# Mutating a minibinder against a bacterial SCP2 domain-containing protein

The target is a bacterial SCP2 domain-containing protein.

Target sequence: MKKLLAGVLVSAIAFAKPVFMDAEWAKQFCEVWNNTPELVEKLGKSESWTEVPERKLFLYRKDCGPEKQIQLTIKNENGRAVCVYGGWKKDEKTDNDFLMYADTKRWLEMGRKEYGPMKAMLFGRLKFEGPRFVAMKNMGPFEAFLDKIDEVEADTSRCP

Starting binder: SKVLTEEQEDQLIKDINEIVKKYKNDADKAIKLVQKLIKEVRLVNNDDFAKDLVLVLIEKLNQ

This is the structural model for those sequences.
Amino acid sequence: MKKLLAGVLVSAIAFAKPVFMDAEWAKQFCEVWNNTPELVEKLGKSESWTEVPERKLFLYRKDCGPEKQIQLTIKNENGRAVCVYGGWKKDEKTDNDFLMYADTKRWLEMGRKEYGPMKAMLFGRLKFEGPRFVAMKNMGPFEAFLDKIDEVEADTSRCP
Amino acid sequence: SKVLTEEQEDQLIKDINEIVKKYKNDADKAIKLVQKLIKEVRLVNNDDFAKDLVLVLIEKLNQ
């Protein structure tokens, strides 16, 4: 009886879906990052990206307000750009880091590949703060990042 | 900001790419023309964004 109840409890917890861009979403997205060769390998070999040993990405849904941001911490190790933390913002943004925010609708459009990062930034659908030239020099990985936004199954009807 | 239709947005992107292709060997002219084009449509403008965009597009054409 104990083993059966413990197994059921573990299984139920394992299938709970996060709210889009909450801490659990960010933890799962960090795993998605690490399973995406266009992110891990292409950025890990990019001279502009690897000028510093670490970069953080801070994200939020603009229509939910800026107060609850998630953080992805990406470390450059051995020619790989590896996500080592995904969760609530816990560190301050430096000049090496990126802040990106968009309305929920726009995040989902980008995740469905309706348009890429250039169009999104040019027409104000994606707000972007940080080393823009680095992001633009790495447009392939940037597209892959946005394409993966909807890879984690999440509740988009509520704010985190 | 000016509201553009999707067709107008696509045309602006095409115009930017055509300017950069035509003036890939004169980055200063390409930058100024793209900055002017963006201002004409009254996007939420960032002259530095236009500069960075043109320089990256030129770099990719020369690869």
């Amino acid at each position: 009886m104990k083993k059966l109840l413990a197994g059921v409890l573990v299984s139920a917890i394992a299938f709970a879906k996060p709210v889009f861009m909450d801490a659990e979403w960010a933890k799962q997205f960090c795993e998605v990052w690490n399973n995406t060769p266009e992110l891990v390998e292409k950025l890990g070999k990019s001279e502009s990206w690897t000028e510093v040993p670490e970069r953080k990405l801070f994200l939020y849904r603009k229509d939910c307000g800026p107060e609850k941001q998630i953080q992805l911490t990406i470390k450059n190790e051995n020619g790989r750009a590896v996500c080592v933390y995904g969760g609530w913002k816990k560190d301050e943004k430096t000049d090496n880091d990126f802040l990106m925010y968009a309305d929920t609708k726009r995040w989902l459009e980008m995740g469905r590949k309706e348009y890429g990062p250039m169009k999104a930034m040019l027409f104000g659908r994606l707000k972007f703060e940080g080393p823009r030239f680095v992001a633009m020099k790495n447009m392939g990985p940037f597209e892959a990042f946005l394409d993966k936004i909807d890879e984690v199954e999440a509740d988009t009807s509520r704010c985190p | 900001s000016k509201v553009l239709t999707e067709e107008q947005e696509d045309q602006l992107i095409k115009d930017i790419n055509e300017i950069v292709k035509k003036y890939k060997n004169d980055a200063d002219k390409a930058i100024k023309l793209v900055q002017k084009l963006i201002k004409e449509v009254r996007l939420v403008n960032n002259d530095d964004f236009a500069k960075d965009l043109v320089l990256v597009l030129i770099e990719k054409l020369n690869q």

Every structure and binding outcome here comes from prediction, and none has been measured.

## E9W, D10E and L55F

On the binder's first helix, E9 lies against target K119 and F123 and forms a salt bridge with R125, while D10 pairs with target K119. Binder L55, on helix 3, grazes target F133. With E9W, D10E and L55F, the binder is predicted to hold the target far less firmly than the starting design, which remains the incumbent. No reliable docking emerges. I suspect the loss of an acid beside two basic residues, but the three mutations are confounded.

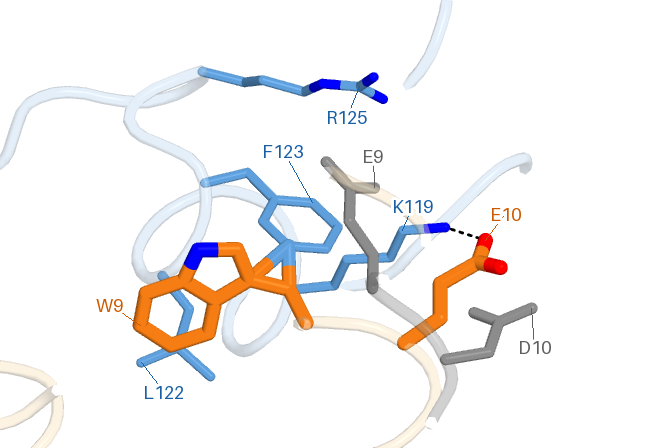
E9W and D10E beside target K119, L122, F123 and R125, with old side chains gray, new ones orange and target residues blue. Here and below, any dashes link polar atoms that lie close in one sampled model; the description keeps to bonds found in a majority of the models.

## V41A

Binder V41, on helix 2, has no lasting contact with the target. Carrying V41A, the binder forms a modelled interaction stronger than the incumbent's, so the mutation is kept. The alanine makes no consistent contact either, leaving the gain unexplained.

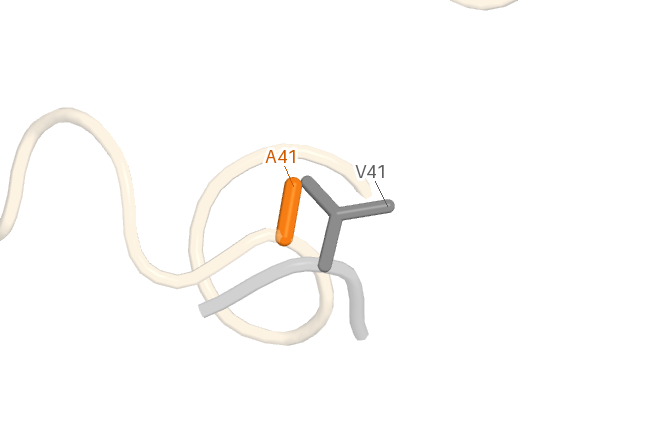
V41A, with no target residue near enough to draw.

## R42L and L61A

Neither R42 on binder helix 2 nor L61 on helix 3 engages the target steadily. In the R42L, L61A mutant, the predicted association is stronger than in the incumbent, and both mutations carry forward. L42 now rests against target F123, displacing binder L4 and L43 as its partners, while A61 stays uninvolved. Leucine plausibly suits that aromatic ring better than arginine does, though neither mutation is tested alone.

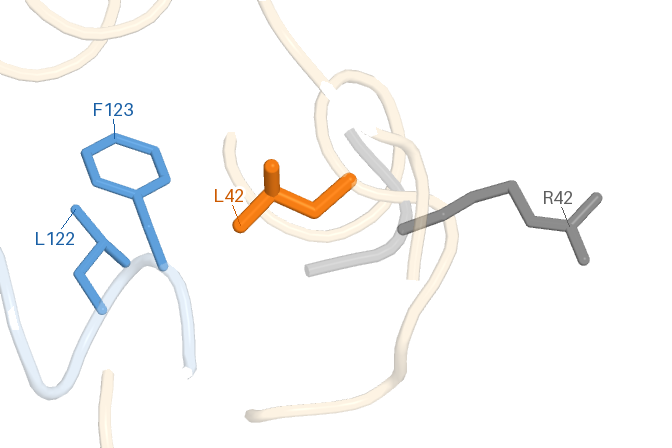
R42L with target L122 and F123.

## E9Q

In the incumbent, E9 forms salt bridges with both target K119 and R125 and touches F123. With E9Q, binding is expected to decrease, and the glutamate stays. Glutamine still contacts K119 and F123 and hydrogen-bonds to R125; binder E6 takes over the salt bridges and I13 reaches target M118. Since glutamine is nearly the same size, I infer that the charge matters at this particular position.

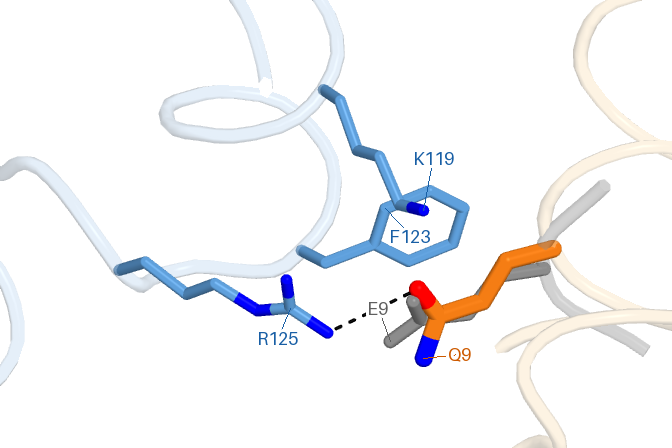
E9Q with target K119, F123 and R125.

## E9F and L42W

This mutant puts aromatics in place of binder E9, the partner of target K119 and R125, and binder L42, which leans on target F123. The computed interface binds far worse than the incumbent's, and the binder cannot be placed with confidence. Lost charge pairing and crowding around F123 are both possible causes.

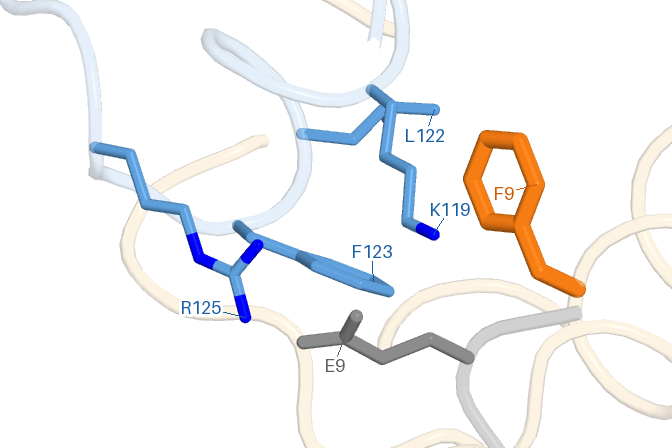
E9F with target K119, L122, F123 and R125.

## D48P and D52N

On binder helix 3, D48 brushes target R132, while D52 forms a salt bridge with it and lies against F133 and M136. The prediction is that D48P with D52N greatly weakens binding relative to the incumbent. N52 keeps the nonpolar contacts but loses the bridge, P48 has no regular partner, and binder F49 loses touch with R132. New packing by binder L42, L53 and V56 does not compensate. Removing both acids near the arginine probably hurts, and proline may also disturb the helix.

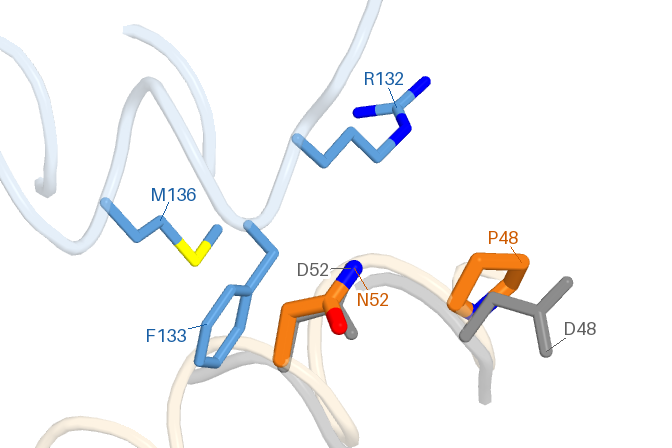
D52N and D48P with target R132, F133 and M136.

## E6D, L12S and D52E

On binder helix 1, E6 has no steady partner and L12 touches target F123; binder D52 bridges to target R132. With E6D, L12S and D52E, the modelled binder holds on far less firmly than the incumbent. Yet E52 retains the old contacts, S12 still meets F123, and D6 gains a bridge to target R125. The contacts do not explain the drop, although a small polar serine may cover the ring poorly.

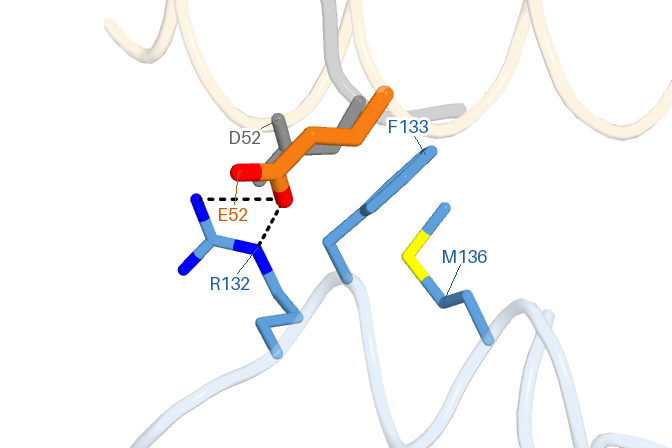
D52E with target R132, F133 and M136.

## L53Y

Binder L53, on helix 3, sits against target M118. Carrying L53Y, the binder forms a predicted interaction that roughly matches the incumbent's, so leucine stays. Tyrosine touches the same methionine, whose flexibility may let it accommodate the ring.

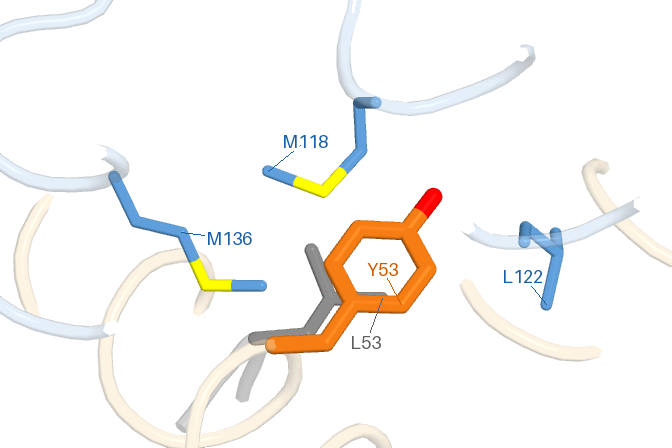
L53Y with target M118, L122 and M136.

## L42W, L53V and E59L

Binder L42 and L53 contact target F123 and M118 respectively, and E59, on helix 3, pairs with target K137. In the L42W, L53V, E59L mutant, computed binding is far weaker than in the incumbent, with no dependable arrangement of the complex. Tryptophan may be too bulky, valine favors helices less, and leucine cannot form the salt bridge; any of these could contribute.

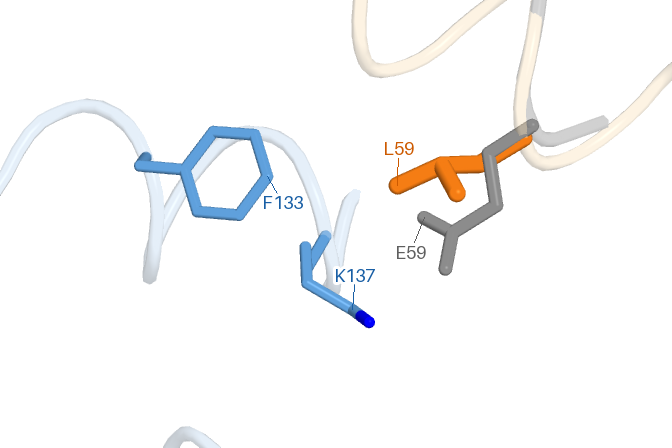
E59L with target F133 and K137.

## L4Y

L4, in the binder's N-terminal loop, only skims target F123. Once it becomes tyrosine, binding is expected to fall far below the incumbent's. Y4 does settle against F123, and binder E6 pairs with target K119, but binder D52 parts from target F133. Perhaps fitting the larger ring shifts the binder at the expense of helix 3.

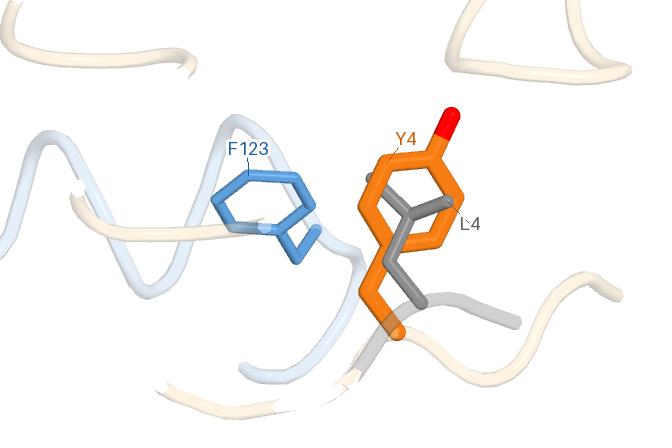
L4Y with target F123.

## F49H

Binder F49, on helix 3, nestles among target M121, L122, R132 and M136. For F49H, the predicted interface binds far worse than the incumbent's. There is no trustworthy complex to inspect, but a smaller, more polar ring probably suits this largely hydrophobic patch badly.

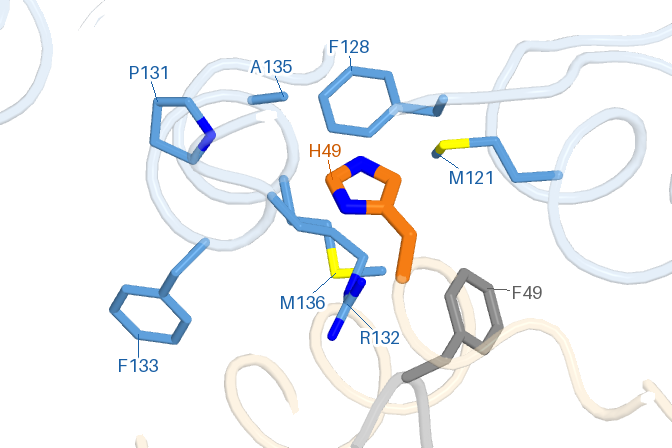
F49H, overlaid on the earlier design's pose, with target M121, F128, P131, R132, F133, A135 and M136.

## F49Q

Here glutamine replaces the same binder ring amid target M121, L122, R132 and M136. The expectation is that F49Q sharply weakens binding, and the incumbent keeps its phenylalanine. Q49 hydrogen-bonds to the M121 backbone and touches R132, but gives up L122 and M136. As with histidine, polarity seems a poor substitute for hydrophobic burial.

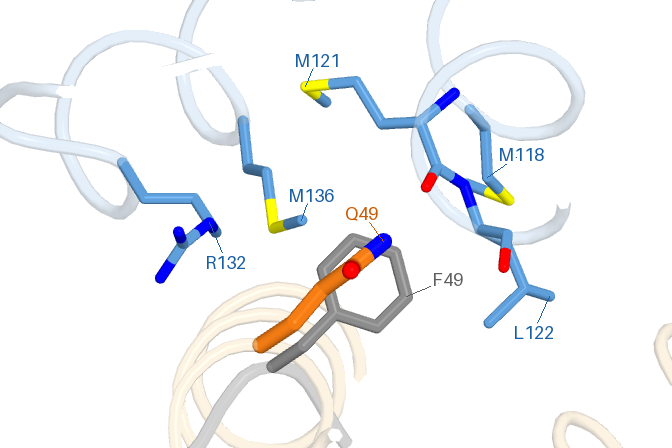
F49Q with target M118, M121, L122, R132 and M136.

## E9F

Phenylalanine alone now replaces the binder glutamate that bridges target K119 and R125. With E9F, the binder is predicted to grip far less firmly than the incumbent, and its position becomes uncertain. This fits a need for charge at position 9. It also means the earlier E9F, L42W result cannot be blamed on tryptophan.

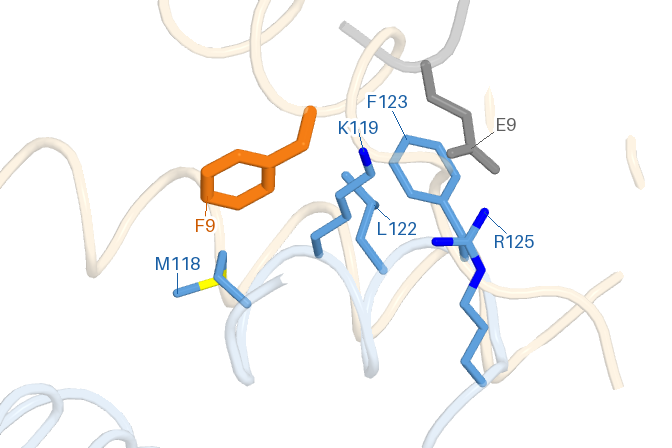
E9F, overlaid on the earlier design's pose, with target M118, K119, L122, F123 and R125.

## S1M, V3E and N46L

Binder S1, V3 and N46 are loop residues without persistent target contacts. Carrying S1M, V3E and N46L, the binder forms a stronger computed interaction and becomes the incumbent. M1 lies against target F123, L46 just reaches target L122, and E3 remains unengaged; binder L53 also picks up target M136. Extra hydrophobic cover at the rim is a plausible reason, though no single mutation can take the credit.

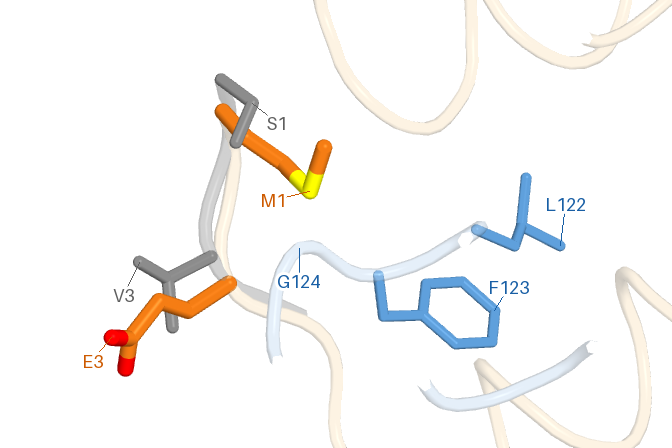
S1M and V3E with target L122, F123 and G124.

## D10E, E18S and E40D

Binder D10 pairs with target K119, whereas E18 on helix 1 and E40 on helix 2 lack regular partners. In the D10E, E18S, E40D mutant, predicted binding is about as strong as in the incumbent, which is retained. E10 keeps the salt bridge, S18 and D40 stay uninvolved, and a few packing contacts shift elsewhere. Either acid appears to serve at position 10.

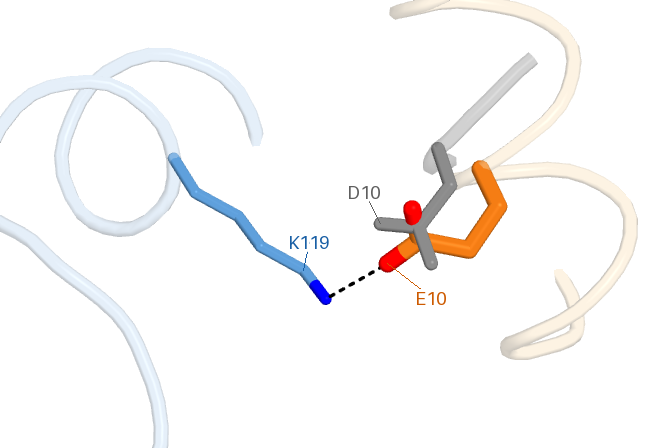
D10E with target K119.

## E9M, I13V and L42A

Binder E9, I13 and L42 all touch target F123; the two helix 1 residues also meet target K119, and E9 bridges to both it and R125. With E9M, I13V and L42A, binding is expected to drop steeply, so the incumbent stands. M9 touches the same residues without salt bridges, V13 trades F123 for target M118, and binder A42 and M1 no longer hold F123. Binder E6 pairs with R125, apparently too little to offset the lost charge and thinner packing.

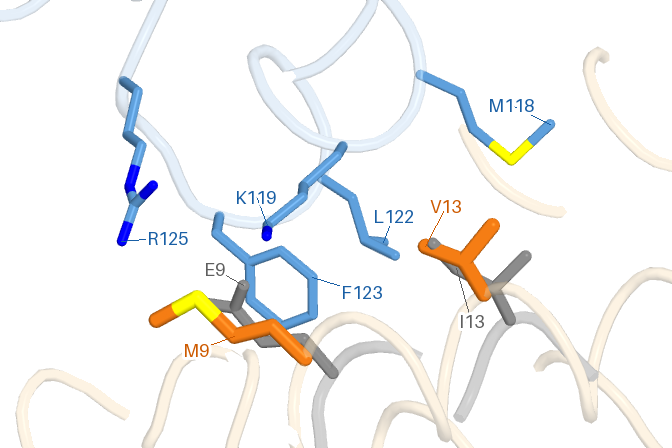
E9M and I13V with target M118, K119, L122, F123 and R125.

## The resulting design and what the target wants

The best design carries S1M, V3E, V41A, R42L, N46L and L61A. It is predicted to bind far better than the start, with a confidently modelled interface.

Final binder: MKELTEEQEDQLIKDINEIVKKYKNDADKAIKLVQKLIKEALLVNLDDFAKDLVLVLIEKANQ

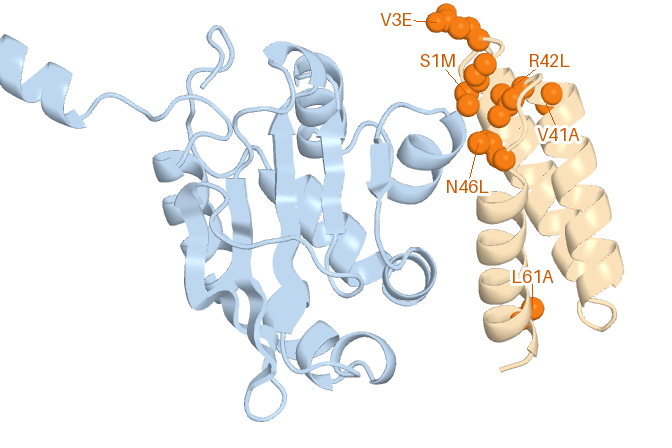
The final complex, with the target pale blue, the binder pale orange and side chains that differ from the start as orange spheres.

The predictions favor a hydrophobic center flanked by acids. The clearest requirements are binder F49, against target M118, M121, L122, R132 and M136, and binder E9, paired with target K119 and R125. Acids at binder positions 10, 52 and 59 meet target K119, R132 and K137 respectively, though their individual worth is not isolated.

Between these anchors, the favored design uses nonaromatic hydrophobic side chains. Binder M1, L12, I13 and L42 surround target F123, binder I38 meets target L122, and binder L53 and V56 cover target M118, F133 and M136. Position 53 also tolerates tyrosine.

The predictions argue against polar replacements for F49, uncharged residues at position 9 and tyrosine at position 4. Less certainly, they disfavor shrinking the side chains around target F123 or stripping acids from binder helix 3. A new contact alone is a poor guide, since several mutants gain one while their predicted binding falls.